Engineer: An arginine on one of the target's helices lies between two of the antibody's phenylalanines and pairs with a glutamate. The target is the molybdopterin synthase sulfur carrier subunit from unclassified Spirochaetota.

Its sequence is: MKITIKTFASLRDAAGFDEKEIIVPEGITIDEVVRRLSVSFEGLAARKGSLLYAVNEEYARPDTVLAEGDILAMFPPVSGG

The starting antibody Fv is: VH: EVQLVESGGSVVQPGRALRLSCAASGISLSDYFLYWVRQAPGKGLEWLGYIFSDGGNVYYADSVKGRFTISRDNSKNTLYLQMNSLRIEDTAVYYCAKEFPSENSSFFAMDVWGQGTTVTVSS VL: QSVLTQPRSVSGSPGQSVTISCTGTSSDGGRFSFVSWYQQHPGKAPKFMIYDDSNRPSGVPDRFSGSKSGNTASLIISGLQAEDEADYYCSSLGSSNTIVFGGGTQLTVL

Co-folded model of the target and the binder:
Amino acid sequence: MKITIKTFASLRDAAGFDEKEIIVPEGITIDEVVRRLSVSFEGLAARKGSLLYAVNEEYARPDTVLAEGDILAMFPPVSGG
Amino acid sequence: EVQLVESGGSVVQPGRALRLSCAASGISLSDYFLYWVRQAPGKGLEWLGYIFSDGGNVYYADSVKGRFTISRDNSKNTLYLQMNSLRIEDTAVYYCAKEFPSENSSFFAMDVWGQGTTVTVSS
Amino acid sequence: QSVLTQPRSVSGSPGQSVTISCTGTSSDGGRFSFVSWYQQHPGKAPKFMIYDDSNRPSGVPDRFSGSKSGNTASLIISGLQAEDEADYYCSSLGSSNTIVFGGGTQLTVL
Repeated sequence: MKITIKTFASLRDAAGFDEKEIIVPEGITIDEVVRRLSVSFEGLAARKGSLLYAVNEEYARPDTVLAEGDILAMFPPVSGG
Repeated sequence: EVQLVESGGSVVQPGRALRLSCAASGISLSDYFLYWVRQAPGKGLEWLGYIFSDGGNVYYADSVKGRFTISRDNSKNTLYLQMNSLRIEDTAVYYCAKEFPSENSSFFAMDVWGQGTTVTVSS
Repeated sequence: QSVLTQPRSVSGSPGQSVTISCTGTSSDGGRFSFVSWYQQHPGKAPKFMIYDDSNRPSGVPDRFSGSKSGNTASLIISGLQAEDEADYYCSSLGSSNTIVFGGGTQLTVL
């Protein structure tokens, strides 16, 4: 299935991309996607334990299952957070 | 430096069960999807299935669905293939393989393969 | 299980170029996408040669190249050497979270 990854704020520079479409297996979770991206993008690996996520503009837990056409947004940690 | 080593292959009779193991060294498997592929004597490669990094989801080829079970133990850095109701047609060299995390296709390539373990199903 | 179509054998002389084709189906379940190529010498495990249709992993000589157009992918080996004599398999994304291999091509270097 196709999903879109978006990075925001300082994470864009760390990851080296703003937006990327990837093809993943059905049933994949945010955790699985991030783990695999962390292997390919070293800037994400350094930060992955502190990231925040949204799916289709709603905050999401790492164990959220993604669906066809979903947009996964990834954010660095916020102040006070 | 990264190595995958399959074990557990033997000669068994039809209808029996056998469990294969695939142990890794030089890398932690916990970040990767893992694959089983087999090759019958003189034949081509046949994909059998794969398992997600956390062991949550498993997908199988139709030829083995319902008879074979793929599992993993990330704490032991090991992948397993449980083969039940073995048939003569299951005679093959069995390989495990590790996902190559491509930027564009994050699970479709297999970069590190084991040397294979041989299963012979014979009466 | 579906099998991608490859020629059974190809041959070439040292220094020449050969092309190994891999043809998918446009059937409902198969996508014929993200083609990879693997080299297998007798008695050995497959070796990772090409991914995502045309990319070479680190350590693979640049005389190996891949391309894809429509439902046909090609592995092109230029400057053919004796050690290139092996079996070659393509793979692609199949239906419903599956992966499909080609039937394999035996390359002989004369």

Analyst: That arginine is R36. Binder residues carry HC or LC for the heavy or light chain, unprefixed residues are the target's, and numbering is sequential along each chain. None of these binders has been made or assayed, so structures and binding effects alike are predictions.

Engineer: Each mutant builds on the baseline, the best design so far. What does HC S106→R do?

Analyst: The serine only grazes I23 and R36. The replacement is predicted to impair binding, and no reliable bound structure emerges. Repulsion from R36 is a possible cause.

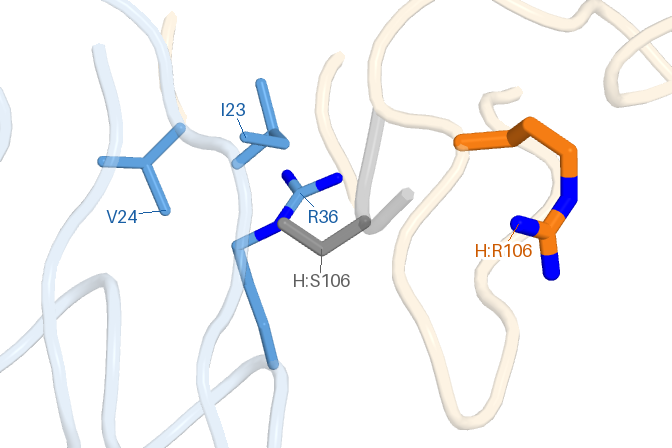
HC S106→R near I23, V24 and R36, with the old side chain gray, the new one orange and target residues blue. The close-ups each come from a single predicted structure, whose polar contacts are dashed; only those that persist from model to model count as bonds in the text.

Engineer: What about HC S53→A, HC D54→Y and HC S106→D?

Analyst: HC S53 hydrogen-bonds to E32 through side chain and backbone, and rests against R35. HC D54 makes a backbone bond to E32, and HC S106 skims I23 and R36. The modelled interaction gets weaker, with the binder's placement uncertain. Losing the hydroxyl that meets E32 may contribute, but the effects cannot be separated.

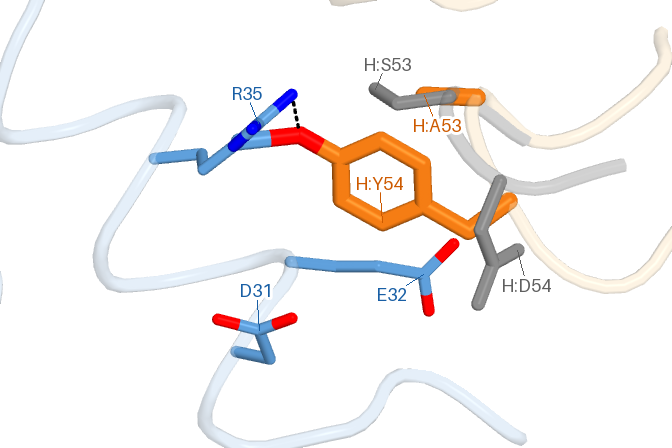
HC D54→Y and HC S53→A beside target D31, E32 and R35.

Engineer: And HC Y50→R with HC S53→G?

Analyst: The tyrosine lies against P25, and the serine meets E32 and R35. This pair is expected to reduce affinity greatly. There is no dependable structure to inspect, but a charge may suit the nonpolar proline poorly, and glycine may loosen the loop.

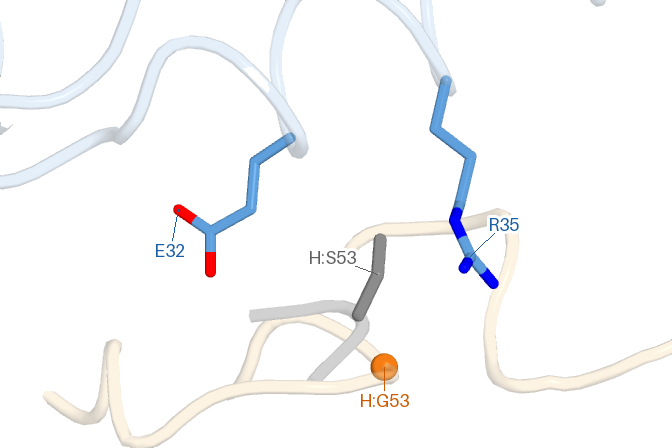
HC S53→G next to E32 and R35.

Engineer: How do HC P101→L and HC S106→W fare?

Analyst: The proline touches V39 and makes a backbone bond to S40, while the serine has its faint contact with I23 and R36. Predicted binding is about unchanged, so the baseline stays. Leucine contacts R36 and V39 without the S40 bond, and tryptophan reaches I22, V33, R36 and L37. Bulk apparently can fit at HC 106, though the added contact brings no net gain in this pair.

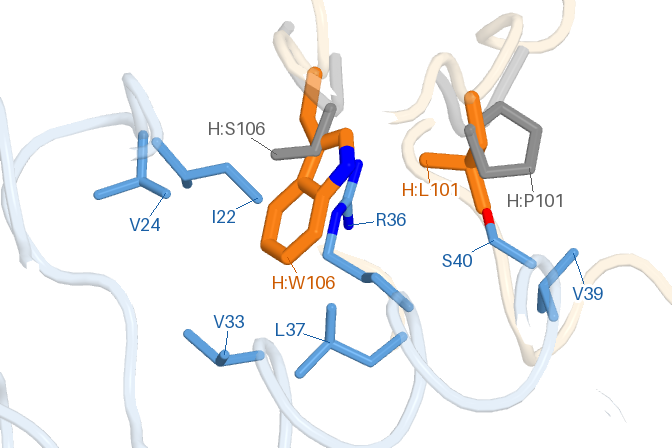
HC S106→W and HC P101→L among I22, V33, R36, L37, V39 and S40.

Engineer: Take HC Y32→S, HC S53→L and HC S106→T.

Analyst: The tyrosine covers V39, HC S53 meets E32 and R35, and HC S106 brushes I23 and R36. The modelled interaction weakens, and the new contacts are too uncertain to describe. Losing the ring over V39 or the hydroxyl at E32 could be responsible.

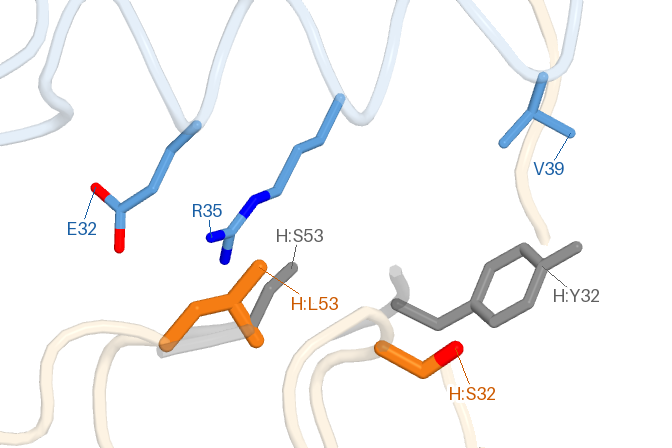
HC S53→L and HC Y32→S with E32, R35 and V39.

Engineer: What happens with HC F33→W and LC N97→R?

Analyst: The phenylalanine sits against P25 and R36. The asparagine touches P25 and E26 and hydrogen-bonds to the E26 backbone. The mutant is predicted to impair binding severely and yields no trustworthy arrangement. Two larger side chains may crowd P25, though neither can be blamed alone.

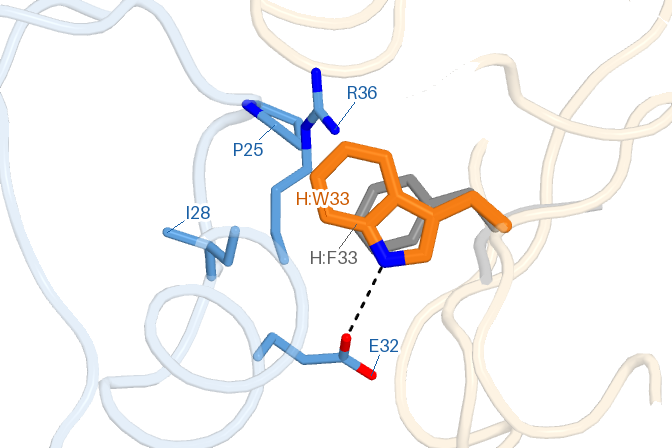
HC F33→W near P25, I28, E32 and R36.

Engineer: What about HC E103→R?

Analyst: The glutamate lies against F41. Reversing its charge is expected to enhance affinity, and this mutant becomes the baseline. Arginine keeps the F41 contact, leans on S40 and hydrogen-bonds to the S40 backbone. It probably helps because it can donate a bond to a backbone carbonyl, which glutamate cannot.

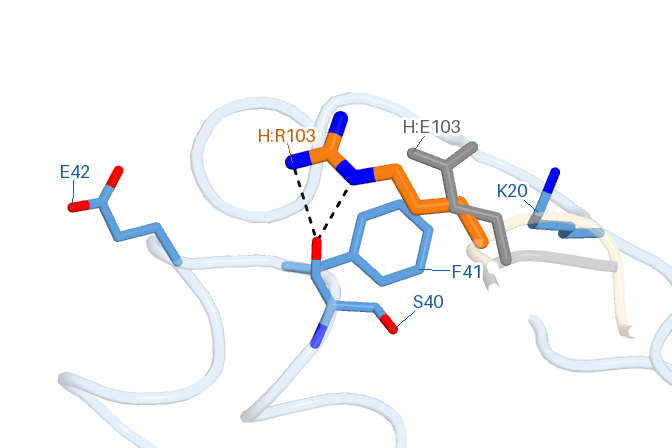
HC E103→R with K20, S40, F41 and E42.

Engineer: And HC F52→Y on that baseline?

Analyst: The phenylalanine contacts P25, I28 and E32. With tyrosine, the modelled interaction gets weaker. The ring keeps I28 and E32 but leaves P25, suggesting that the added hydroxyl shifts it out of a snug position.

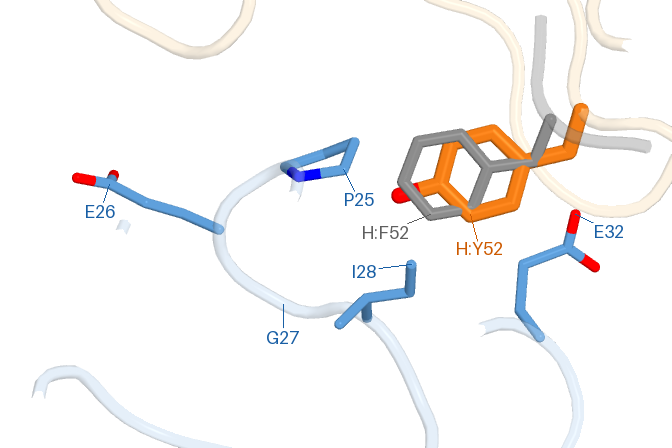
HC F52→Y beside P25, E26, G27, I28 and E32.

Engineer: How does HC F107→Q compare?

Analyst: This ring spans I23, V24, P25 and R36. The replacement is expected to reduce affinity. Glutamine retains only P25, probably because a flexible polar chain cannot cover that largely nonpolar surface as a flat ring does.

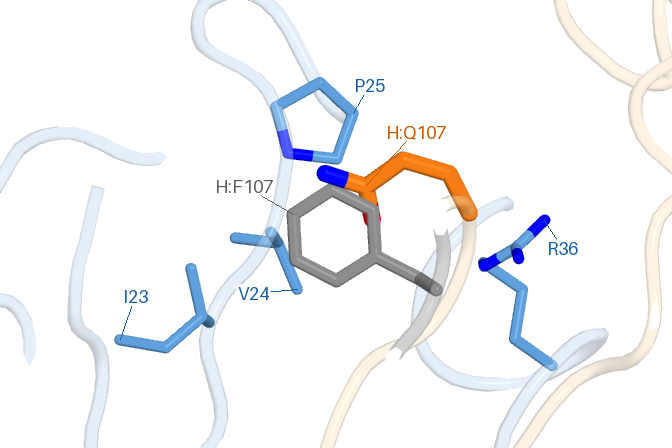
HC F107→Q with I23, V24, P25 and R36.

Engineer: Consider HC E99→D with LC S33→P.

Analyst: The glutamate forms the salt bridge to R36, and the serine has no lasting target contact. Together the replacements are predicted to improve binding, and both enter the baseline. Aspartate keeps the bridge, proline settles against I23, and HC P101 gains contact with R36. The shorter acid may position R36 better, or the new nonpolar contact may supply the gain.

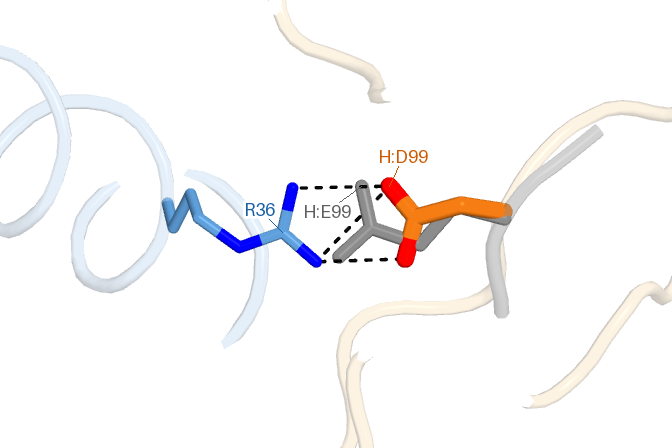
HC E99→D beside R36.

Engineer: What of HC D54→L, HC N57→R and HC P101→V?

Analyst: The aspartate bonds to E32 through its backbone, leaving two negative charges close together. The asparagine grazes G27, and the proline touches R36 and V39 and bonds to S40. The modelled interaction gets stronger, so all three are carried forward.

Leucine keeps the backbone bond and lies along target D31, E32 and R35. Arginine only skims E26 and G27, while valine holds R36 and V39. HC D31 gains a salt bridge to R35, and HC S53 loses its side-chain bond to E32, so that bond seems dispensable here. Trading repulsion for packing at HC 54 is a plausible explanation, though it is not isolated.

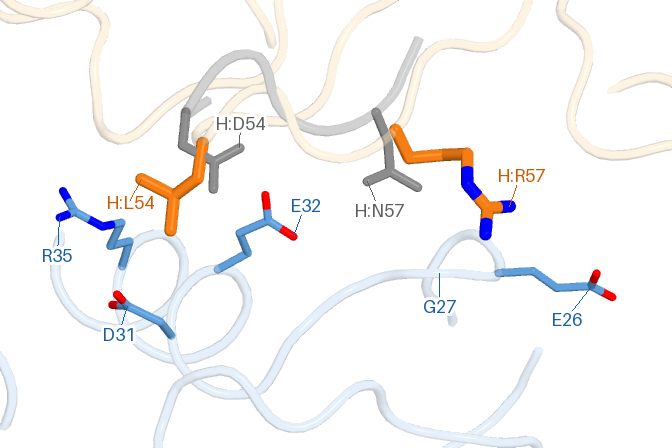
HC D54→L and HC N57→R near target E26, G27, D31, E32 and R35.

Engineer: How about HC S102→D, LC F32→L and LC I99→V?

Analyst: The serine lightly touches S40, and neither LC residue has a persistent target contact. This mutant is predicted to impair binding. Aspartate makes a backbone bond to S40 and the LC positions remain out of contact, but HC N104 loses its bond to K20 and HC S105 its backbone bond to R36. The HC loop may be rearranging unfavorably.

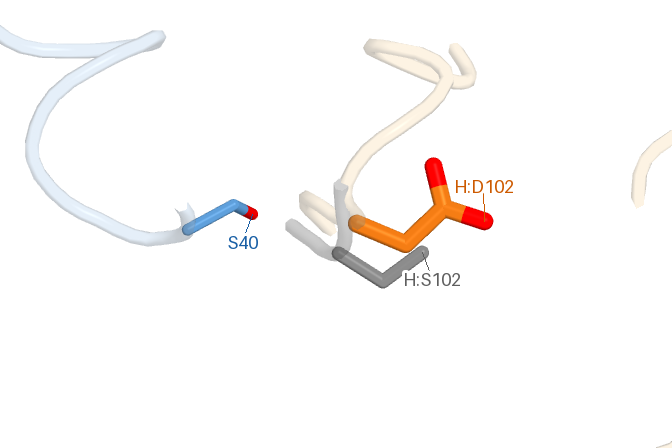
HC S102→D next to S40.

Engineer: And HC L54→G, HC S102→D and HC R103→E?

Analyst: The leucine lines target D31, E32 and R35, and the serine brushes S40. The arginine contacts S40 and F41, with hydrogen bonds to K20 and S40. The modelled interaction becomes weaker. Aspartate adds a backbone bond to S40, but glycine keeps only its bond to E32. Glutamate retains F41 and its own backbone bonds, without the side-chain bond to S40. The lost leucine and arginine contacts likely outweigh the addition.

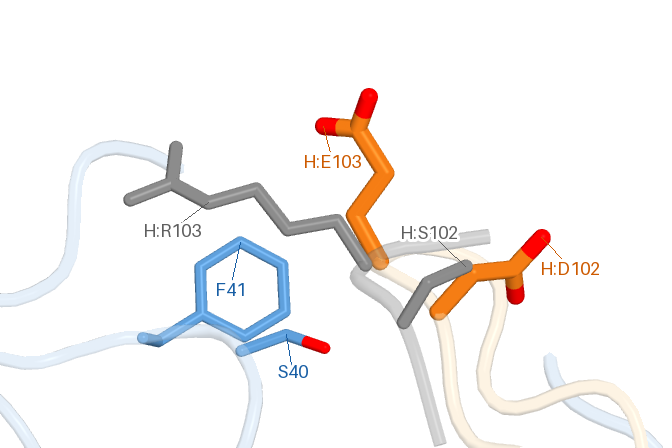
HC R103→E and HC S102→D with S40 and F41.

Engineer: What does LC L93→V do alone?

Analyst: The leucine makes no consistent contact with the target. Shortening it is expected to reduce affinity. Valine makes none either, and HC S102 even gains a backbone bond to S40, so the contacts do not explain this result.

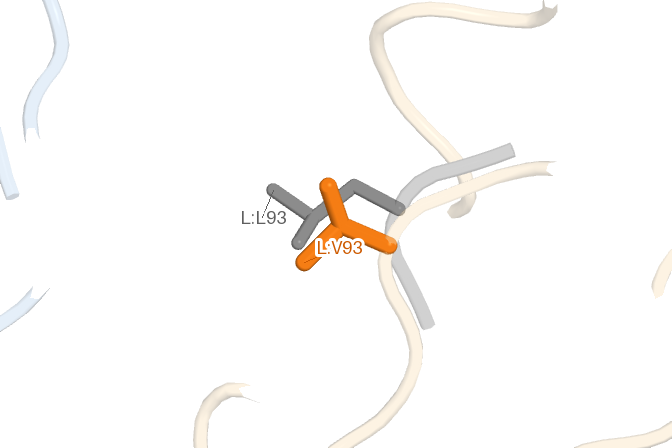
LC L93→V, with no target residue near enough to be drawn.

Engineer: And HC F33→M?

Analyst: In this baseline the ring rests on P25 and I28. The modelled interaction gets much weaker. Methionine leaves both and merely grazes R36, while HC N104 loses its bond to K20. Since methionine is also nonpolar, the ring's shape and rigidity probably matter.

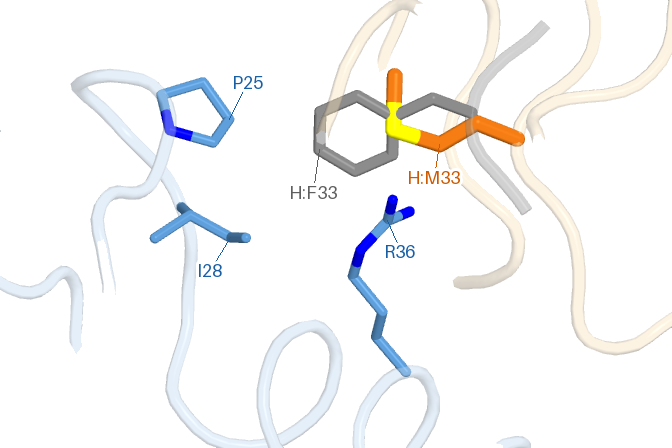
HC F33→M near P25, I28 and R36.

Engineer: What about HC S102→D paired with LC G30→R?

Analyst: The serine just reaches S40, and the glycine has no regular target contact. The pair is predicted to impair binding. Arginine finds no steady partner, and aspartate again makes a backbone bond to S40. HC F100 and HC S105 lose bonds to R36, and HC N104 loses its bond to K20. The aspartate may disturb this loop, but it never appears alone.

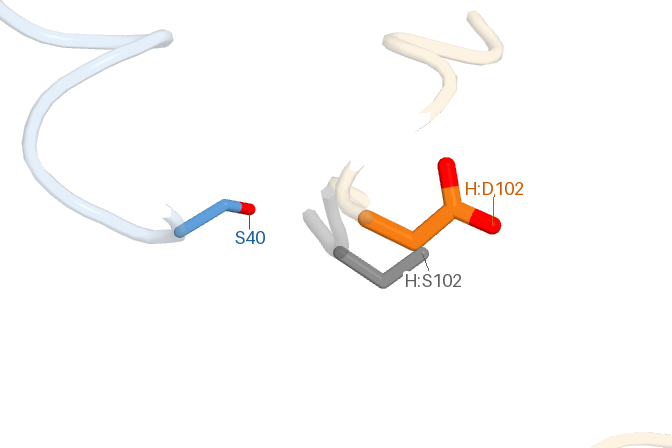
HC S102→D beside S40.

Engineer: How do HC L54→G, HC R103→E and LC N97→G fare?

Analyst: The leucine lies along target D31, E32 and R35, the arginine engages K20, S40 and F41, and the asparagine touches E26 and bonds to its backbone. These replacements are expected to reduce affinity sharply. HC G54 keeps only the backbone bond to E32, HC E103 only the F41 contact, and LC G97 loses its hold on E26. The drop exceeds that seen when the same HC replacements accompany HC S102→D, which suggests that LC N97 matters.

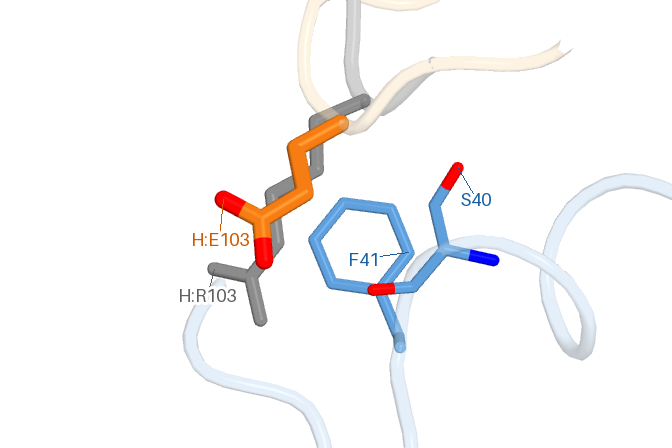
HC R103→E with S40 and F41.

Engineer: What happens with HC G56→D and LC F34→V?

Analyst: The glycine is in marginal contact with E32, and the phenylalanine lies on I23. Expected affinity stays about level, and neither replacement is kept. Valine still reaches I23. Aspartate brings a like charge near E32, a cost perhaps offset by HC S53 regaining its bonds to that residue.

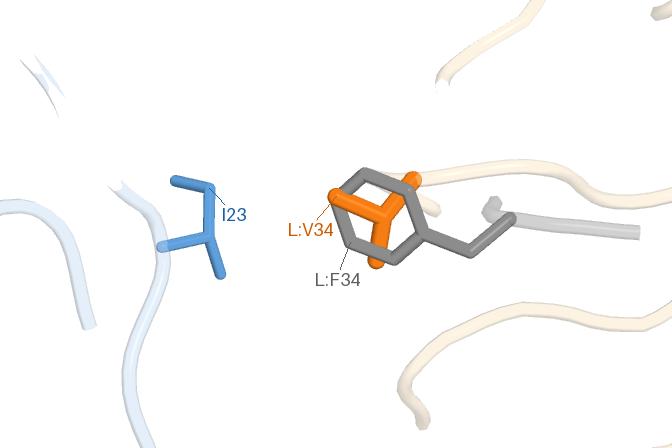
LC F34→V next to I23.

Engineer: Which design is best overall?

Analyst: The one carrying HC D54→L, HC N57→R, HC E99→D, HC P101→V, HC E103→R and LC S33→P. Its modelled interaction is much stronger than the starting design's, and its interface is predicted with confidence.

Its sequence is: VH: EVQLVESGGSVVQPGRALRLSCAASGISLSDYFLYWVRQAPGKGLEWLGYIFSLGGRVYYADSVKGRFTISRDNSKNTLYLQMNSLRIEDTAVYYCAKDFVSRNSSFFAMDVWGQGTTVTVSS VL: QSVLTQPRSVSGSPGQSVTISCTGTSSDGGRFPFVSWYQQHPGKAPKFMIYDDSNRPSGVPDRFSGSKSGNTASLIISGLQAEDEADYYCSSLGSSNTIVFGGGTQLTVL

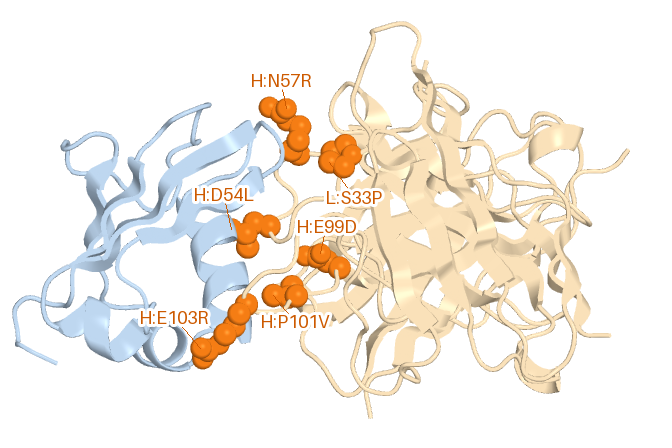
The whole final complex, with the target pale blue, the binder pale orange and side chains that differ from the start as orange spheres.

Engineer: So what does this target want from a binder?

Analyst: The predictions favor phenylalanines at HC 33, HC 52 and HC 107, gathered around P25 and I28. R36 pairs with an acid at HC 99 and hydrogen-bonds to the loop that follows it. At HC 103, arginine is favored over glutamate, apparently because it adds a bond to the S40 backbone while covering F41.

With less certainty, since these replacements come in groups, the predictions favor leucine at HC 54 beside E32, valine at HC 101 against R36 and V39, proline at LC 33 on I23, and keeping asparagine at LC 97 for the E26 backbone.

They argue against giving up the HC 33 ring, adding a hydroxyl at HC 52, making HC 107 polar, placing arginine at HC 106 or shortening LC L93. Every mutant that replaces HC S53 or puts aspartate at HC 102 is also predicted to bind more weakly, though other replacements always accompany those.